User: The surface this binder covers is mostly loops, bordered by short stretches of helix and strand, on the folate-pathway enzyme 2-amino-4-hydroxy-6-hydroxymethyldihydropteridine pyrophosphokinase.

The target sequence is: MHRVFLSIGSNIGEKEKNCLQAIAILEQSGLIINKKSSIYITKPWGFKNQPDFANMAVEAFTDFDPRELLQLIKKIEKQMGRKSTIKYGPRIIDIDIIFYDNLIYESENLNIPHPLMHKRYFVLKPLVEIAPDFVHPVLGLTIKELFDNL

The starting minibinder, 63 residues long, is: MELLEIDDEEDYLLYFRLRRKVAAAYRLSNGGGFDRAGFHEVMDKFEEAFKPVLEAIRARRRQ

A model of the two together, with the target as the first chain:
Amino acid sequence: MHRVFLSIGSNIGEKEKNCLQAIAILEQSGLIINKKSSIYITKPWGFKNQPDFANMAVEAFTDFDPRELLQLIKKIEKQMGRKSTIKYGPRIIDIDIIFYDNLIYESENLNIPHPLMHKRYFVLKPLVEIAPDFVHPVLGLTIKELFDNL
Amino acid sequence: MELLEIDDEEDYLLYFRLRRKVAAAYRLSNGGGFDRAGFHEVMDKFEEAFKPVLEAIRARRRQ
């Protein structure tokens, strides 16, 4: 099994329930959810006429390889977003792979860790709650250290 | 903390892409493991090597 950290976000409809539903579907798909952060509500900065975002992080264990996990995530996003969602606007659910073990992986469609995740408060705040001592494999700093640098 | 402060996003993405390659090579040579002190020693050398590249990029941008 592989240790993964996912960032989960929603800014349409029942935002908190959408995040929890995504977790339930991940569990039903074979992920073992080990830790869940609190849900953090943040104001949109770009499109100010959007609803607030709900963001959280999870630590999970999986036997899926990174590509299989990405495919599962995209399937979940489609299933939950099947009700009309405008392009570049509010999203029912976004699920991102933040870490997969200590993997450093770059491809056209998948970057682990994402090069800007550590600059995003809505990613780091939930992660520091559940994994403050996890070391970023590229930066060599803990999540707590990265959060303190924001 | 010894990370270079890079405000320009394009410059940061270049920095991160190169740092990623060094980090991957380090982990491969160490059996996929992580030694914090050894990793930071290698990355300090990377940081010093990247400084003149960053200054050259900034200088060209100022014209």
């Amino acid at each position: 099994m592989h240790r993964v950290f996912l960032s989960i976000g929603s800014n349409i409809g029942e935002k908190e329930k959408n995040c929890l539903q995504a977790i339930a579907i991940l569990e039903q798909s074979g992920l073992i959810i080990n830790k869940k952060s609190s849900i953090y509500i943040t104001k949109p900065w770009g499109f100010k006429n959007q609803p607030d975002f709900a963001n959280m992080a999870v630590e999970a264990f999986t036997d899926f390889d990174p590509r299989e996990l990405l495919q599962l995530i995209k399937k979940i996003e489609k299933q939950m977003g099947r009700k009309s969602t405008i392009k570049y606007g509010p999203r029912i659910i976004d699920i991102d792979i933040i870490f997969y073990d200590n993997l450093i992986y770059e491809s056209e469609n998948l970057n682990i860790p994402h090069p800007l995740m550590h600059k995003r408060y809505f990613v780091l705040k939930p992660l520091v709650e559940i994994a403050p001592d996890f070391v970023h494999p590229v930066l060599g700093l803990t999540i707590k250290e990265l959060f303190d640098n924001l | 903390m010894e990370l270079l402060e890079i405000d320009d996003e394009e410059d940061y993405l270049l920095y991160f892409r190169l740092r990623r390659k060094v980090a991957a090579a380090y982990r491969l040579s160490n059996g996929g493991g992580f030694d914090r002190a050894g990793f930071h020693e290698v990355m300090d050398k990377f940081e010093e090597a990247f400084k003149p590249v960053l200054e050259a990029i900034r200088a060209r941008r100022r014209q």

How do they fit together?

Reply: All structures here are computed, and each edit's effect is inferred from how a model rates the interface, with nothing measured. Residues numbered above 100 belong to the target, and lower numbers to the binder.

The binder's first helix lies across target P115, L116, H118 and K119 and reaches I104 and E106. Both binder helices meet the target loop running from V135 to L141.

User: What does A24M/F39L/M43R do?

Reply: The modelled interaction gets much weaker. Binder F39, on the second helix, rests against target V138, L139 and G140, whereas leucine reaches only G140. M24 keeps alanine's contact with I104, and R43 finds no stable partner where methionine grazes V138. Losing the ring's coverage is a plausible cause, but the edits cannot be separated. The starting design remains the running best.

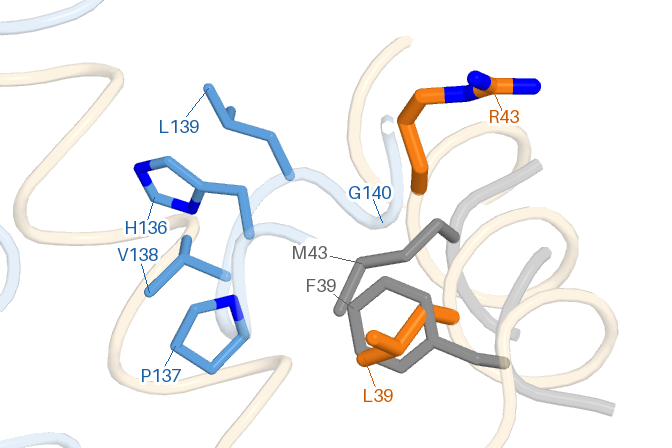
F39L and M43R beside target H136 to G140, with old side chains in gray, new ones in orange and target residues in blue. Here and below, any dashes link polar atoms that lie close in one sampled model; a bond that most other predictions lack is treated as absent in the text.

User: And F16I, on the first helix?

Reply: Computed binding drops sharply. Binder F16 nestles among target P115, H118, H136, V138 and L139, bridging two loop segments. With isoleucine, the model cannot place the binder reliably. A shorter, beta-branched side chain probably cannot fill the space that a flat ring occupies.

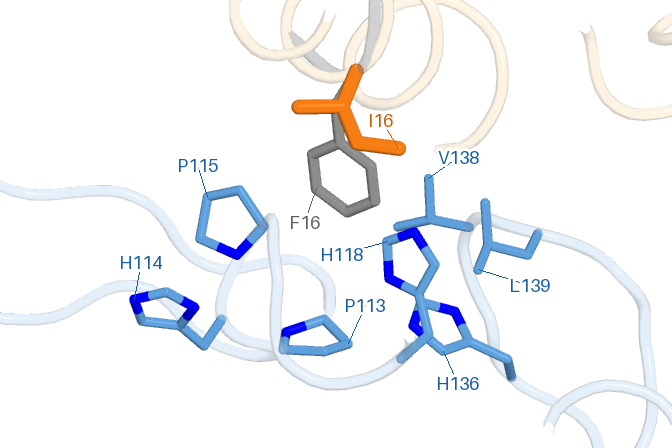
F16I with target P115, H118, H136, V138 and L139.

User: How does R19K fare?

Reply: It weakens the modelled interaction. Binder R19 lies against target V138 and L139 and hydrogen-bonds to their backbone, while lysine only touches L139. Binder R36 also loses its hydrogen bond to G140. The charge is unchanged, so the likelier cost is giving up backbone bonds with nothing to replace them.

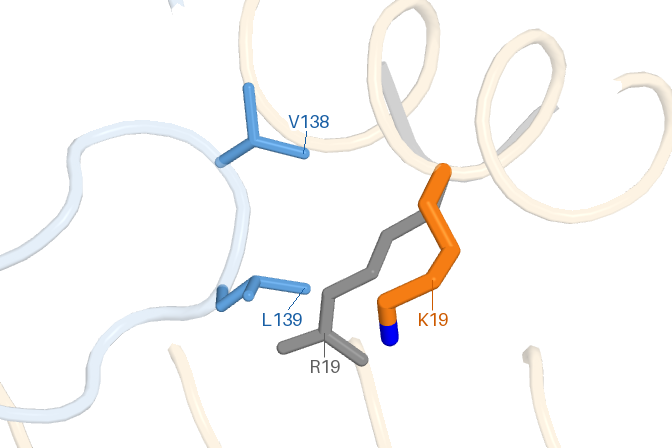
R19K next to target V138 and L139.

User: What about E5K?

Reply: Computed binding stays about level, and the edit is not kept. This position in the binder's opening loop has no lasting target contact with either charge, which may be why the reversal matters so little.

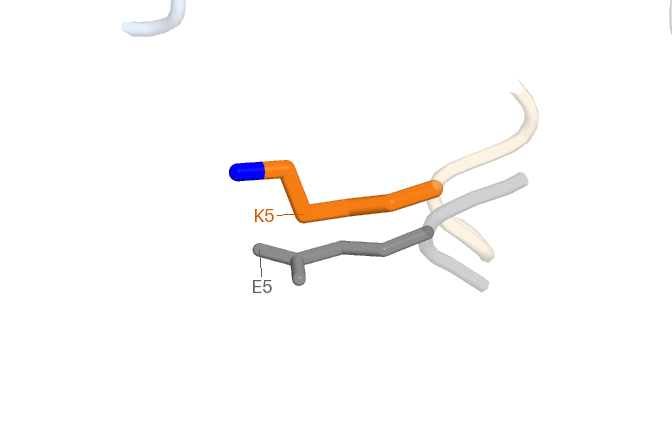
E5K, with no target residue near enough to draw.

User: What happens with F16L?

Reply: The modelled interaction becomes far weaker. Of the ring's target neighbors, leucine retains only H118. Binder R20 picks up backbone hydrogen bonds to Y105, I112 and P113 but stops packing against E106, and binder L13 leaves P115. This suggests a shifted helix, and that hydrophobicity alone is insufficient at position 16.

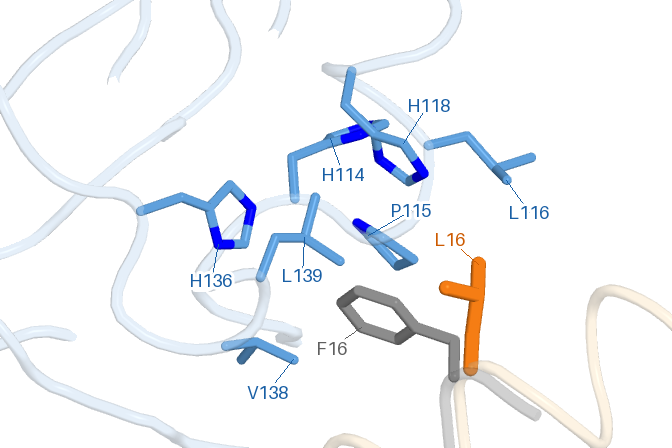
F16L among target P115, L116, H118, H136, V138 and L139.

User: What comes of R19L/G38S/M43R?

Reply: Computed binding goes up, and this variant becomes the running best. Binder L19 gives up arginine's backbone bonds but keeps a nonpolar contact with target V138, which binder A23 now touches too. R43 hydrogen-bonds to the L139 backbone, while position 38 stays off the target. Some contacts go, including binder A24 with I104 and the R36 bond to G140.

One reading is that R43 takes over backbone bonding while leucine suits the greasy V138, though no edit can be credited alone. M43R is also in the first variant, so it is not harmful in every setting.

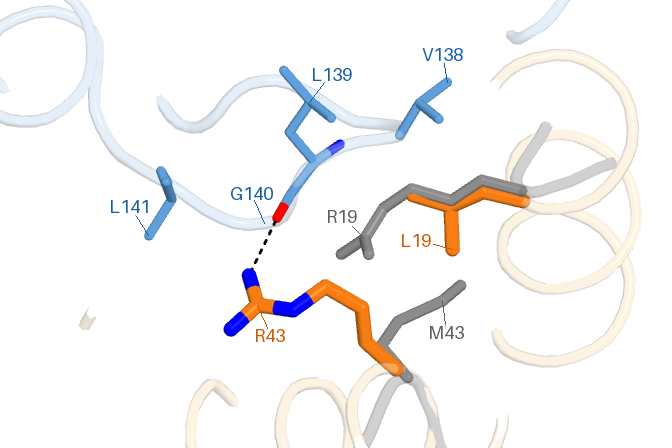
R19L and M43R along target V138, L139, G140 and L141.

User: On that background, what does E2K do?

Reply: The modelled interaction is essentially unchanged, so the running best stands. Binder E2 has no regular partner, and lysine merely brushes target N149. Binder L3 gains a contact with L146 and F16 regains H118, without a clear benefit.

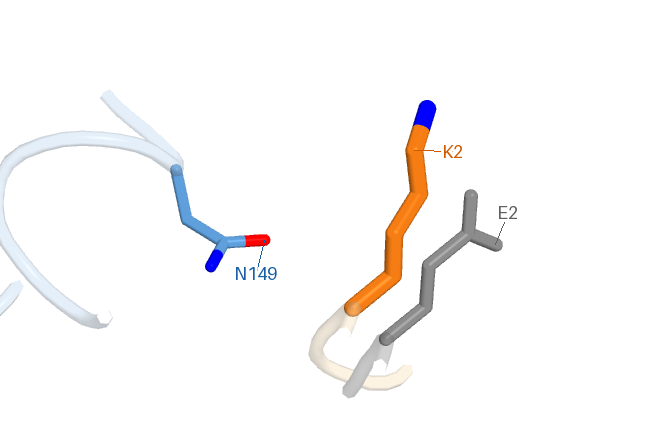
E2K near target N149.

User: And Y12F/R27D/R36Y?

Reply: Computed binding falls steeply, and no dependable arrangement of the complex emerges. In the running best, binder Y12 lies against target L116, H118 and K119 and hydrogen-bonds to H118. R27 touches N102 and P137, and R36 forms a salt bridge with E145. The edits remove the hydroxyl, reverse one charge and erase another, and any of these could contribute.

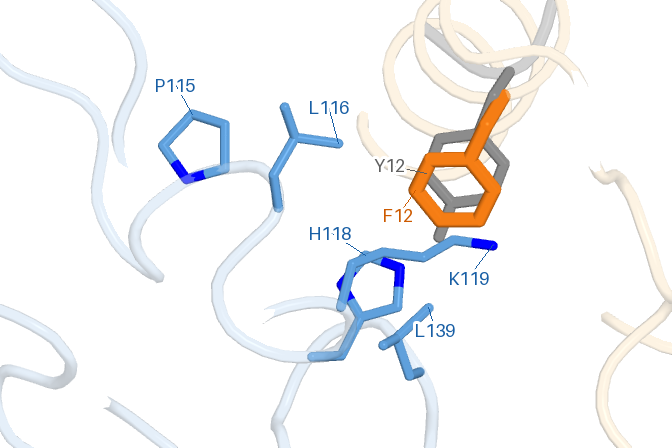
Y12F with target P115, L116, H118, K119 and L139.

User: How does F16A/L19W/H40L turn out?

Reply: The result is a much weaker modelled interaction. Alanine at binder position 16 holds none of the ring's contacts. W19 touches target V138 and bonds to its backbone, while L40 trades histidine's hydrogen bond to G140 for simple packing. Given the single edits at 16, the missing ring is the leading suspect.

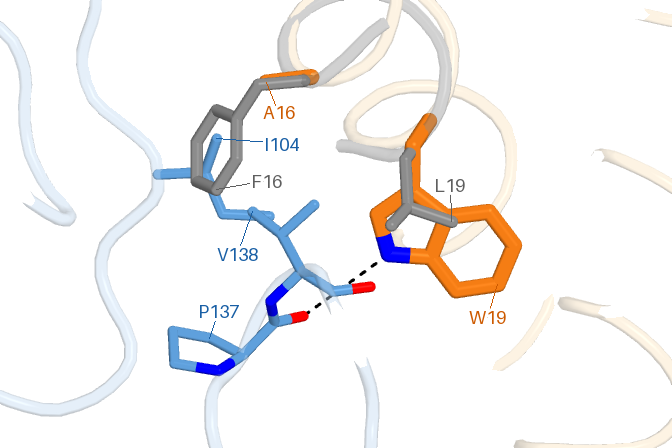
F16A and L19W near target I104, P137 and V138, with the old binder laid onto the new pose.

User: What does I57R do?

Reply: Computed binding rises, making this the running best. Position 57 lies far along the binder's second helix, and neither residue makes a stable target contact, so the contacts do not explain the gain. Arginine might suit a solvent-facing stretch of helix better, but that is conjecture.

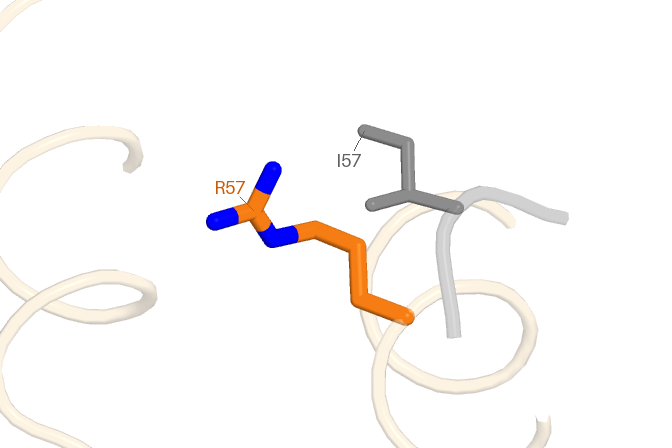
I57R, with no target residue within drawing range.

User: What about E5K/F39L/E47F?

Reply: The modelled interaction weakens greatly. Binder positions 5 and 47 stay clear of the target, while L39 keeps G140 and loses V138. The binder's opening loop also rearranges: L4 and I6 make backbone hydrogen bonds to target K119, and L3 leaves L139 and L141. E5K alone is neutral and F39L recurs in variants that fare poorly, which points toward F39L without clearing E47F.

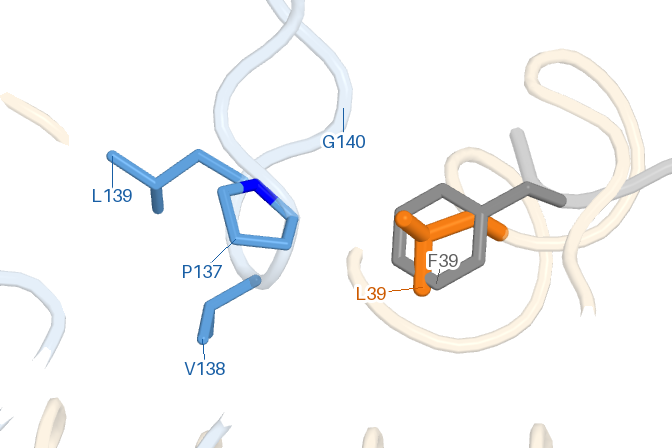
F39L beside target P137, V138, L139 and G140.

User: Does A56E change anything?

Reply: Computed binding hardly moves, and the edit is left behind. Binder position 56 is off the interface as either alanine or glutamate. Despite the gain next door at 57, a charge in this region is not automatically helpful.

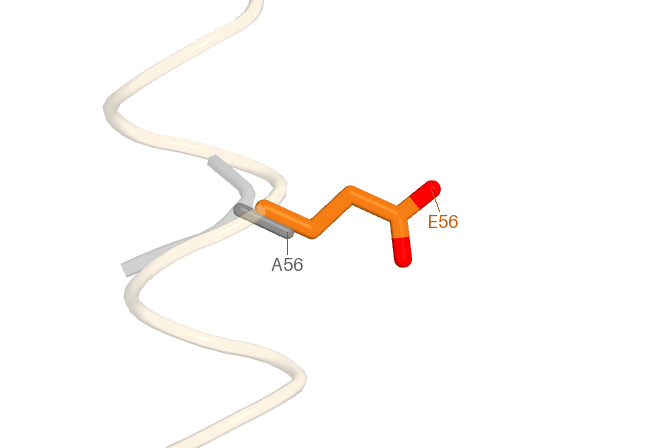
A56E, too far from the target for any of its residues to be drawn.

User: And F16P?

Reply: Computed binding goes down a long way, with the binder no longer placed confidently. Proline removes the ring that spans target P115, H118, H136, V138 and L139. It also lacks the backbone NH that a helix needs, so it may distort the first helix as well.

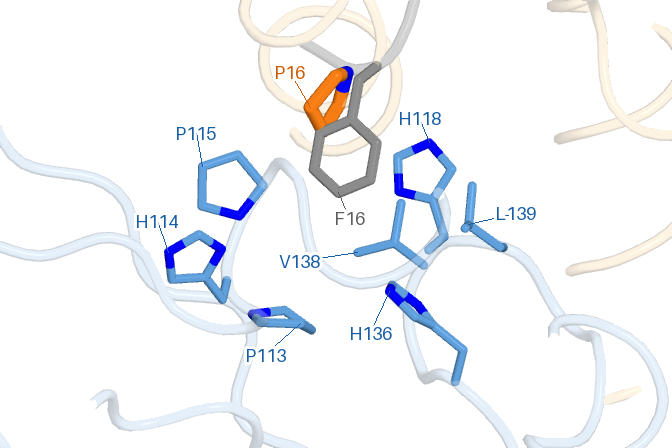
F16P facing target P115, H118, H136, V138 and L139.

User: What is the outcome of L3M/F16Y/F34V?

Reply: The modelled interaction ends up far weaker. Binder M3 keeps target L141 but loses L139. Y16 retains most of phenylalanine's neighbors but not P115, which binder L13 also leaves. V34, in the loop between the binder's helices, no longer reaches V135 or G140. Nonpolar packing thins at each site, so this does not establish whether tyrosine alone is tolerated.

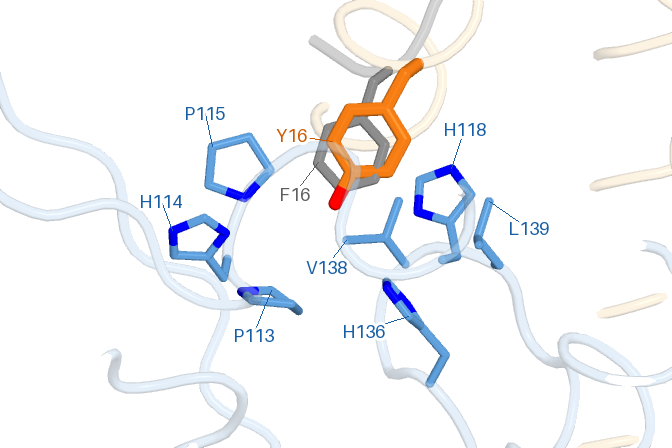
F16Y amid target P115, H118, H136, V138 and L139.

User: How about R17K?

Reply: There is no appreciable change in computed binding, so the running best keeps arginine. Binder R17 has no persistent target partner, and lysine only skims E106. A swap that preserves charge at the interface's edge seems to matter little.

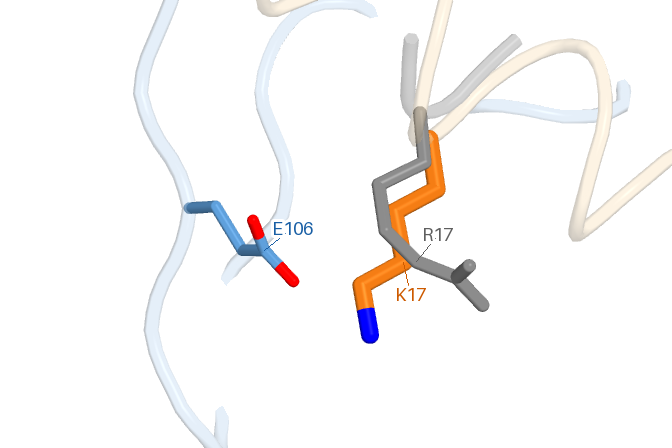
R17K near target E106.

User: What does Y12D do?

Reply: The modelled interaction gets stronger, and this variant takes over as the running best. Binder Y12 packs against target L116, H118 and K119, with a hydrogen bond to H118. Aspartate gives up H118, keeps L116 and forms a salt bridge with K119. The backbone of binder I6 also bonds to K119, and R20 bonds to N111, although L13 loses P115 and F16 loses L139. Pairing with the lysine's charge appears to be worth more here than an aromatic ring.

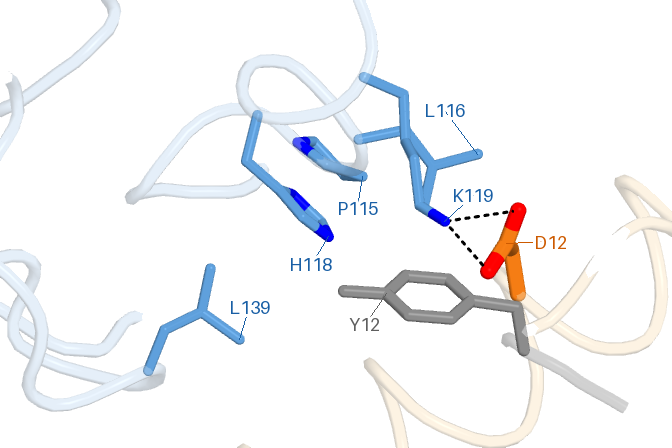
Y12D with target P115, L116, H118, K119 and L139.

User: Which design is best overall?

Reply: It is the one carrying Y12D/R19L/G38S/M43R/I57R. Its computed binding is far above that of the start, and its interface is confidently predicted.

Its sequence is: MELLEIDDEEDDLLYFRLLRKVAAAYRLSNGGGFDRASFHEVRDKFEEAFKPVLEARRARRRQ

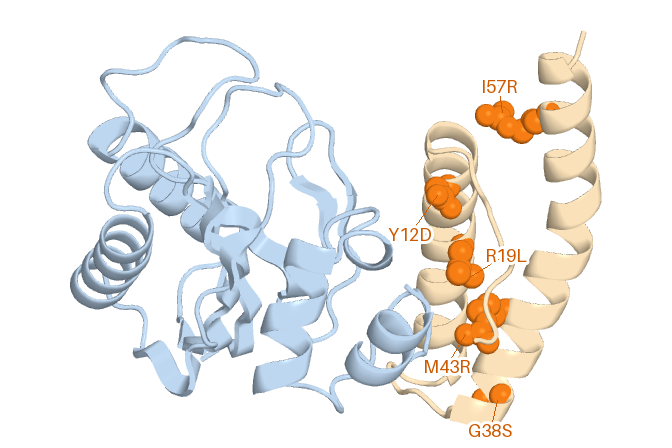
The whole final complex, with the target in pale blue, the binder in pale orange and side chains that differ from the start as orange spheres.

User: So what does this target want from a binder?

Reply: The predictions favor phenylalanine at binder position 16, set among target P115, H136 and V138. They also favor broad nonpolar coverage of the V135 to L141 loop, supplied by binder L3, L19, A23, F34 and F39, though the evidence for these comes from combined edits or contacts alone.

Around that core, the best model places polar groups against specific partners. Binder H40 and R43 bond to the backbone of target G140 and L139, while R20 and R36 pair with the acidic E106 and E145. Aspartate at 12, facing K119, has the support of a single edit, as does arginine at 57, for reasons the interface does not reveal.

The predictions argue against aliphatic residues or proline at 16, probably against shrinking F39 or F34, and against dropping backbone hydrogen bonds to the target loop without replacement. The single edits at binder positions 2, 5, 17 and 56 make little difference.